Antibody variants against the flagellar protein FliT

The target is FliT from Paenibacillus: MDNPIVTLKCATDKIMKGLNELSYEELEQFIEDREKLINMLPDFFETHSITLEDKNDLEYILNYDIALQDRMNHLKAEAAIWLAQRSVAKSQRNAYDSKYSSDSVLMDKRE

The starting antibody Fv, with each chain numbered sequentially: VH: QVQLVQSGAEVKKPGASVKVSCKAFGYTFTWYLIHWVRQAPGQGLEWVGWIYLLADLTNYAQKFQGRVTMTRDTSISTAYMELSRLRSDDTAVYYCARAKRLQREFDIWGQGTMVTVSS VL: DIQMTQSPSSVSASVGDRVTIACRASESINYSLNWYQQRPGKAPQLLIYAALFLQSGVPSRFSGSGSGTDFTLTINSLQPEDFATYYCQQSRSLHLTFGGGTKLEIK

Folding the sequences together gives this model.
Amino acid sequence: MDNPIVTLKCATDKIMKGLNELSYEELEQFIEDREKLINMLPDFFETHSITLEDKNDLEYILNYDIALQDRMNHLKAEAAIWLAQRSVAKSQRNAYDSKYSSDSVLMDKRE
Amino acid sequence: QVQLVQSGAEVKKPGASVKVSCKAFGYTFTWYLIHWVRQAPGQGLEWVGWIYLLADLTNYAQKFQGRVTMTRDTSISTAYMELSRLRSDDTAVYYCARAKRLQREFDIWGQGTMVTVSS
Amino acid sequence: DIQMTQSPSSVSASVGDRVTIACRASESINYSLNWYQQRPGKAPQLLIYAALFLQSGVPSRFSGSGSGTDFTLTINSLQPEDFATYYCQQSRSLHLTFGGGTKLEIK
């Protein structure tokens, strides 16, 4: 089998180039795929000794865990804030509608 | 069912070492990191470090560099923390806690191990 | 290391009260903040992760808010089981740090 650490390093390098451009769903899929590769490590190391290069590559990959976690937390928070703002806008529209029959108010952008 | 079970209380003299164990039950051990957190009597929580269970990768708080060693035995799902050159201000409850690799919140904690350092 | 400052260090309150607990980071940690509850003689338990989100099984009277450097844990309608010590914890850096704790005592 290919060395999963090399695959993880390549995938990490690729995602970090566009990290701030990813949607929540895209980042979630990457994290899920990354977890599959990580779960291969125990089996890989039963048949291969960990080299100094492997340890260095793992440290490199783990250092990016902080950036990935930070981005996930940010996207989760943005979604939560957006939902709260949508709830407020709904309440404001309902107050206007109850007073007068007015045109429906569309969201600022189509999702 | 999902739990971390720690070794029993220890009483040590200054200058000695202590090794605390933390055994995992009910989940895949290698899916998580193990962190160690201590709490001196009447004091707050203090992070000691973490261990990555698949390799010899550890990260220790600067305060403990050179005195702490974290190890694991994956065949019995057990993590260890050894603290050397003990002094009286190392008296604390030592907790192990798990965290997912990308989530550094601690969702399961061991029951704690009291380590008392006295003359 | 990122310093985490909690205030107040203690607060006395009655069942049914609303309590807020503040946590400040020495530099921006975005949303990378967790809250824990520790009852006397027990291990801490996770309440809030990523500043805003309730851990599974945590009652909805708990809420978290804030970002950057200033964060708040709010407990609405205190219950007898809520009298405990509360800790914030940043997870932005490799070296994790906790706030000093806030002890919530019955009036």

All structures and outcomes here are computed predictions rather than measurements, so real binding may differ.

What happens when the starting design takes VL F53→Q + VL S91→Y? Predicted binding is reduced, and neither mutation is kept. In CDR-L2, VL F53 lies against target K76, A77 and A80, whereas glutamine only grazes K76. In CDR-L3, the new tyrosine trades a faint contact with target Q69 for a hydrogen bond to target N73. Removing an aromatic ring from an alanine-rich helical surface is a plausible cost, but this trial cannot separate the two mutations.

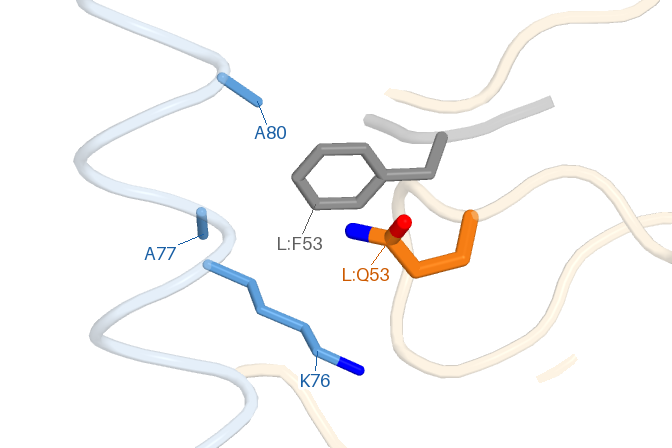
VL F53→Q is shown with the old side chain in gray, the new one in orange, and target K76, A77 and A80 in blue. These views use one predicted model apiece and draw its polar contacts as dashes; some don't hold up in repeat predictions, and the text doesn't count them.

How does the charge reversal VH R104→E in CDR-H3 fare? Predicted binding is essentially unchanged, so the starting design stays. The arginine rests on target I66, while the glutamate finds no lasting partner. That contact apparently contributes little.

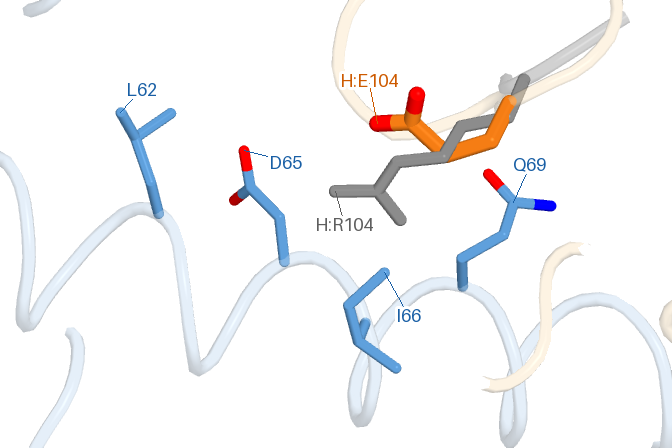
VH R104→E is shown with target L62, D65, I66 and Q69.

What does VL Y31→P do in CDR-L1? It comes out behind in the prediction and is dropped. The tyrosine covers target H74 and A77, but the proline variant cannot be placed reliably. Proline lacks the broad aromatic face and restricts the backbone, and either could account for the loss.

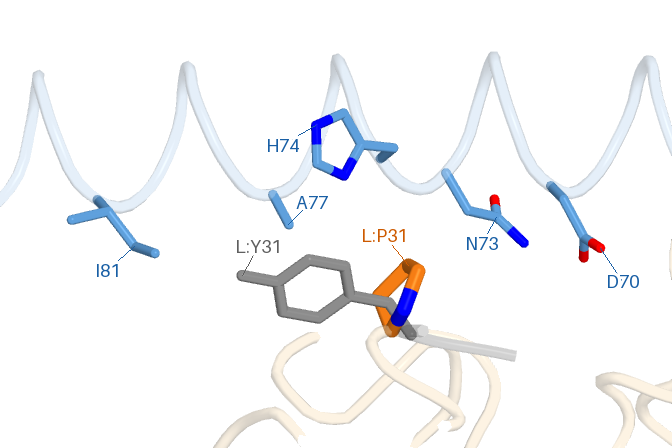
VL Y31→P appears with target D70, N73, H74, A77 and I81.

What is the effect of VL A50→K in CDR-L2? Predicted binding is much weaker, and the alanine stays. Its methyl group sits against target N73. The lysine variant has no trustworthy modelled arrangement, so the explanation is an inference: a long, charged side chain probably does not fit so close to the target helix.

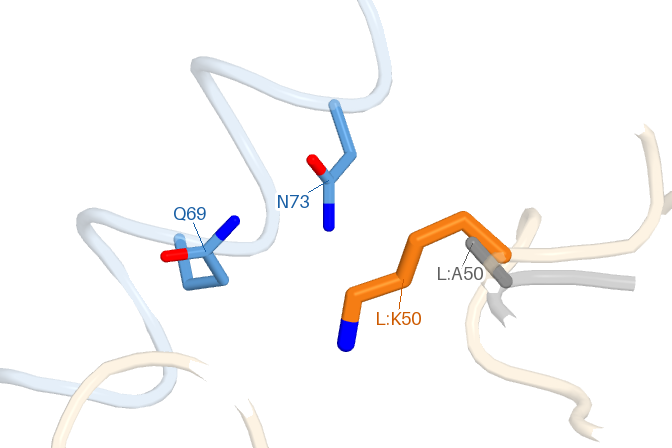
VL A50→K is drawn beside target Q69 and N73.

How does VH R101→P in CDR-H3 compare with the starting design? Predicted binding is improved, making this the best design so far. The arginine forms a salt bridge with target E35 and touches target I38. Proline keeps the I38 contact, and neighboring VH K100 takes over the salt bridge, although VH R104 leaves target I66. Proline may steady the loop in a useful shape while the charge pairing survives.

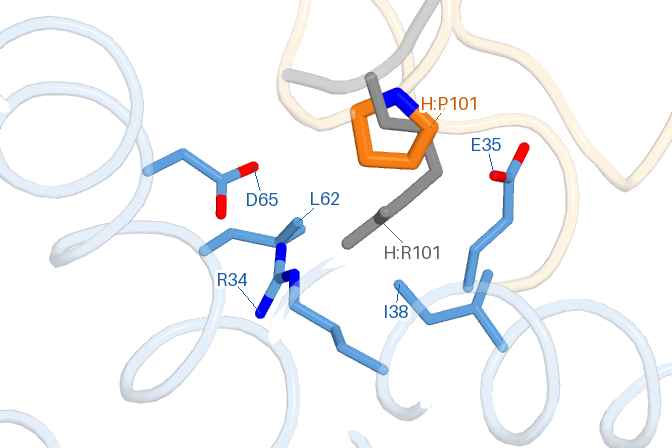
VH R101→P is shown among target R34, E35, I38, L62 and D65.

With that proline in place, what follows from VH W31→K + VH L57→I? The pair comes out far ahead in the prediction, and both mutations are carried forward. In CDR-H1, lysine still touches target N39 but gives up the tryptophan's hydrogen bond to that residue's backbone and its contact with target P42. In CDR-H2, isoleucine keeps the leucine's contacts with target K55, L58 and E59 and adds L62.

Elsewhere, VH L54 exchanges target P42 for I50, VH R104 returns to target I66, and VL S91 gains a hydrogen bond to target Q69. A closer fit along the target's hydrophobic residues may explain the gain, though neither mutation can be credited alone.

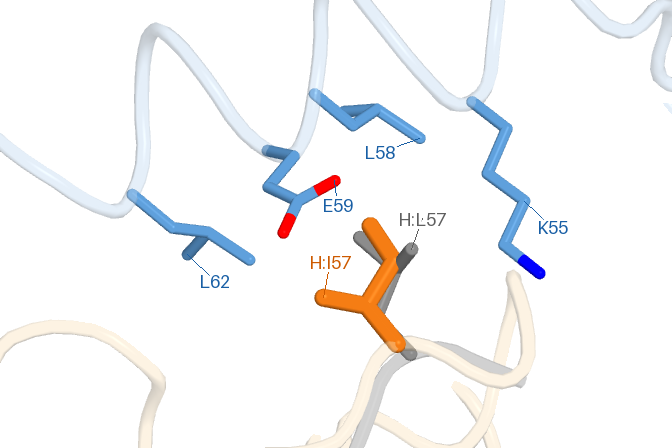
VH L57→I appears with target K55, L58, E59 and L62.

Does VL Q55→K in CDR-L2 make a difference? The prediction is about level with the best design so far, and the mutation is not kept. Neither side chain holds a contact with the target, so the added charge seems to have little to act on.

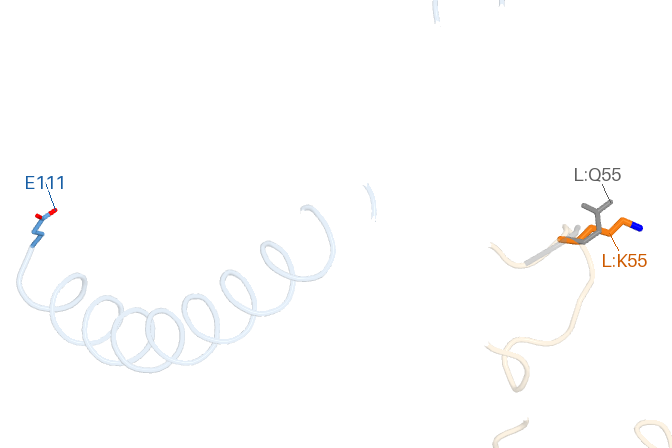
VL Q55→K is drawn with target E111.

What comes of VH L33→Y in CDR-H1? Predicted binding is weaker, so the leucine remains. It has no stable target contact, whereas tyrosine forms a hydrogen bond to target D65, and VH L102 now reaches target R34. However, VH Y52 loses target L58, VH I57 loses target L62, and VL S91 loses its bond to target Q69. The larger ring appears to gain its polar contact by disturbing the surrounding fit.

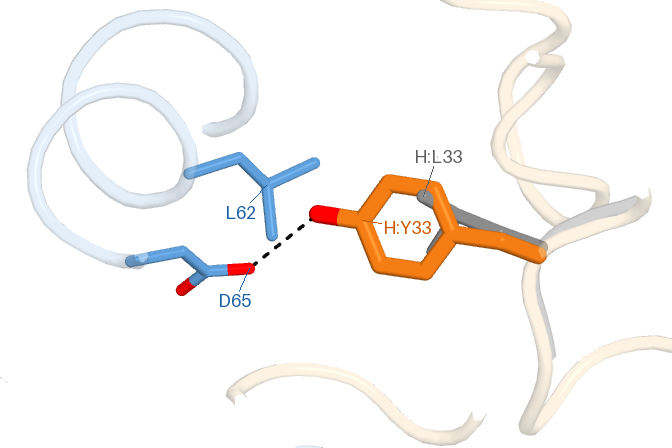
VH L33→Y is shown beside target L62 and D65.

Where does VH K31→N + VL S91→V place the design? It falls behind in the prediction, and both mutations are discarded. Asparagine touches target N39, as the lysine does, and adds a hydrogen bond to it. Valine has no hydroxyl, loses the serine's hydrogen bond to target Q69, and only brushes target I66 and Q69. Both trials that replace VL S91 reduce predicted binding, which suggests that serine suits this spot, but each includes a second mutation that could be responsible.

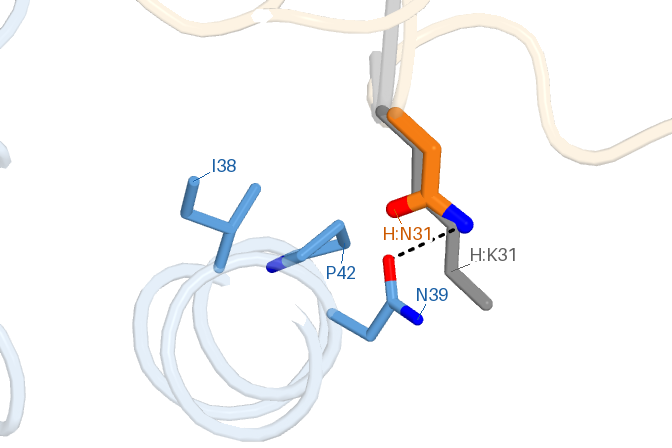
VH K31→N appears with target I38, N39 and P42.

What if VL Y31→F removes the hydroxyl from this CDR-L1 ring? Predicted binding is reduced, and tyrosine is retained. In the best design so far it lies across target H74, A77 and I81. Phenylalanine keeps only the latter two, and VH L54 also loses target I50. Since proline and phenylalanine both fall short, the position seems to favor the whole tyrosine, whose hydroxyl may help seat the ring.

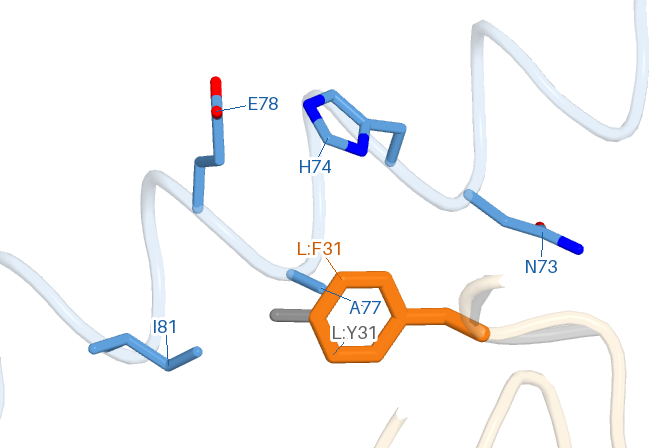
VL Y31→F is drawn with target N73, H74, A77, E78 and I81.

How does the design respond to VH L54→G in CDR-H2? The variant has weaker predicted binding and is set aside. Leucine nestles against target L41, F45 and I50, while glycine only skims F45. New contacts form nearby, including VH Y52 with target L41, but VH R104 and VL S91 lose interactions with target Q69. The rearrangement apparently cannot replace a side chain that covers this hydrophobic patch.

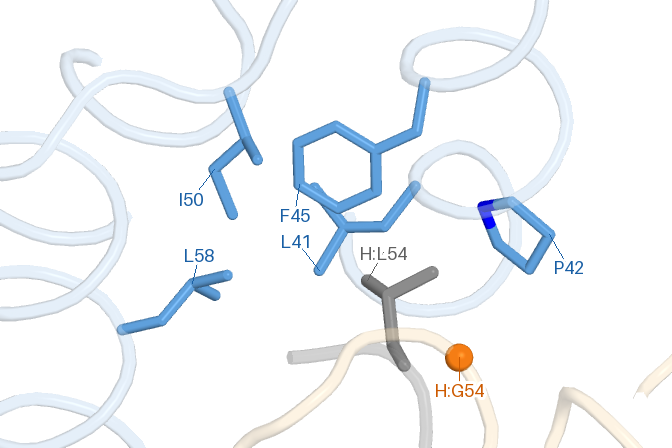
VH L54→G is shown among target L41, P42, F45, I50 and L58.

What does VL R92→N in CDR-L3 change? Predicted binding stays about the same, and the design keeps its arginine. That arginine forms a salt bridge with target D70, whereas asparagine makes only glancing contact with target I66 and D70. A new hydrogen bond from VL N30 to target H74 may compensate, or the salt bridge may simply be worth little.

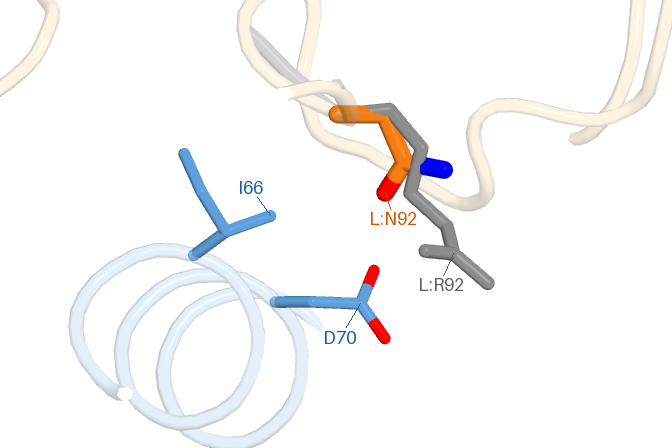
VL R92→N appears beside target I66 and D70.

What is the result of VH W50→F + VH E105→R? Together they reduce predicted binding, and neither is adopted. The CDR-H2 tryptophan lightly touches target L62, and the CDR-H3 glutamate lightly touches target Q69. Neither replacement holds a contact, while the backbone of VH L102 gains a hydrogen bond to target D65. These small shifts do not explain the result or show which mutation causes it.

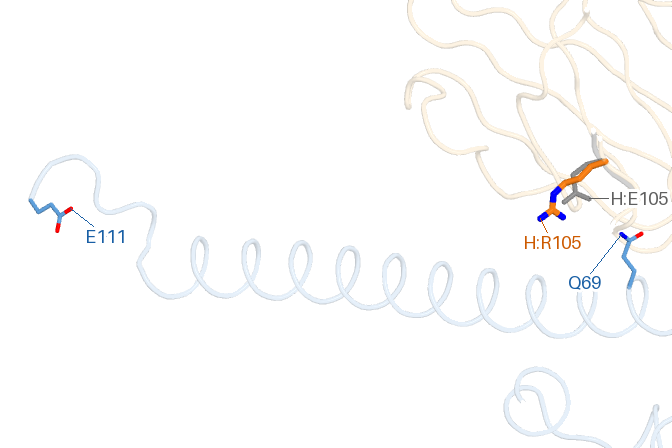
VH E105→R is drawn with target Q69 and E111.

How does VL N30→V in CDR-L1 turn out? It roughly ties with the best design so far in the prediction and is not carried forward. The asparagine's hydrogen bond to target D70 gives way to valine resting on target H74, and VL S32 gains a hydrogen bond to target N73. The loss and the gains plausibly cancel.

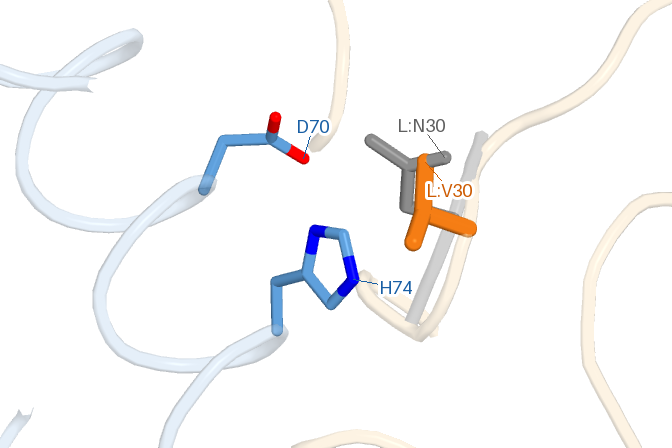
VL N30→V is shown with target D70 and H74.

What does the charge reversal VH D107→K do in CDR-H3? Predicted binding is stronger, and the mutation is kept. Neither aspartate nor lysine makes a lasting target contact, although VL S32 gains a hydrogen bond to target N73. That bond also appears in the previous trial without a net benefit, so the contacts do not settle the cause. An indirect effect on loop shape is possible, as is longer-range attraction to the acidic target.

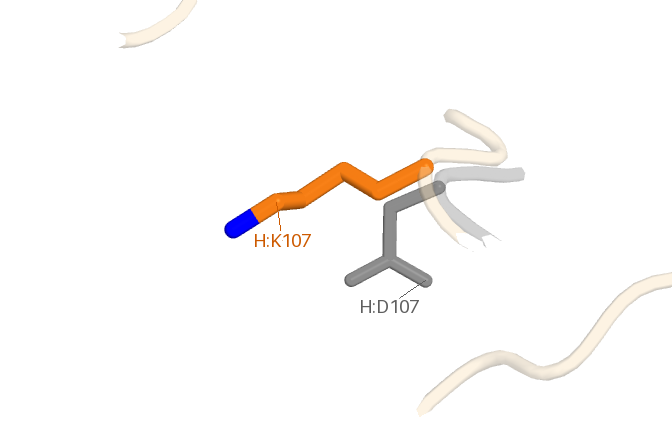
VH D107→K is shown with no target residue close enough to be drawn.

The best design overall carries VH W31→K + VH L57→I + VH R101→P + VH D107→K. It comes out far ahead of the start in the prediction, and its interface is modelled with confidence.

Its sequence is: VH: QVQLVQSGAEVKKPGASVKVSCKAFGYTFTKYLIHWVRQAPGQGLEWVGWIYLLADITNYAQKFQGRVTMTRDTSISTAYMELSRLRSDDTAVYYCARAKPLQREFKIWGQGTMVTVSS VL: DIQMTQSPSSVSASVGDRVTIACRASESINYSLNWYQQRPGKAPQLLIYAALFLQSGVPSRFSGSGSGTDFTLTINSLQPEDFATYYCQQSRSLHLTFGGGTKLEIK

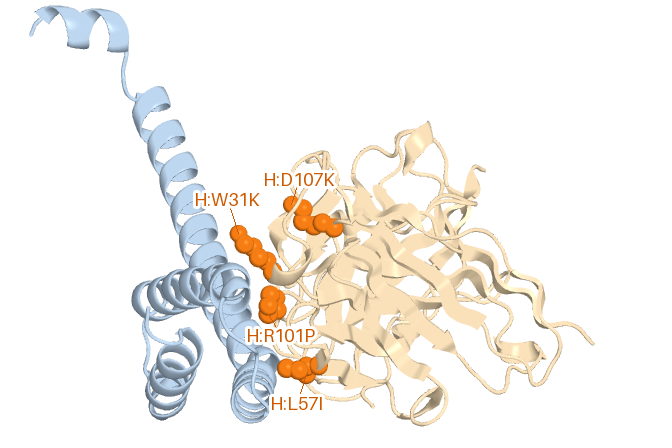
The whole final complex is shown with the target in pale blue, the binder in pale orange, and side chains that differ from the start as orange spheres.

Against FliT, the predictions favor nonpolar VH side chains on the target's hydrophobic patches. VH L54 covers target L41, F45 and I50, while VH Y52 and VH I57 share target L58 and L62. The isoleucine's benefit is seen only together with VH K31, which lies on target N39 and P42. In CDR-H3, the favored arrangement has VH P101 on target I38, VH K100 paired with target E35, and lysine rather than aspartate at VH position 107. VH L102 meets target I31, D65 and L68, though no trial tests it.

In VL, the predictions favor tyrosine at position 31 over target A77 and I81, and a small residue at position 50 against target N73. Less certainly, since the evidence comes from paired mutations, they favor aromatic VL F53 on target K76, A77 and A80, and small, polar VL S91 bonded to target Q69. VH R104, VL N30, VL Q55 and VL R92 each tolerate the one replacement tried.

The changes to avoid, by these predictions, are a long, charged side chain at VL position 50, loss of the ring or hydroxyl of VL Y31, removal of the VH L54 side chain, and added bulk that gains a hydrogen bond at the expense of neighboring packing, as tyrosine appears to do at VH position 33.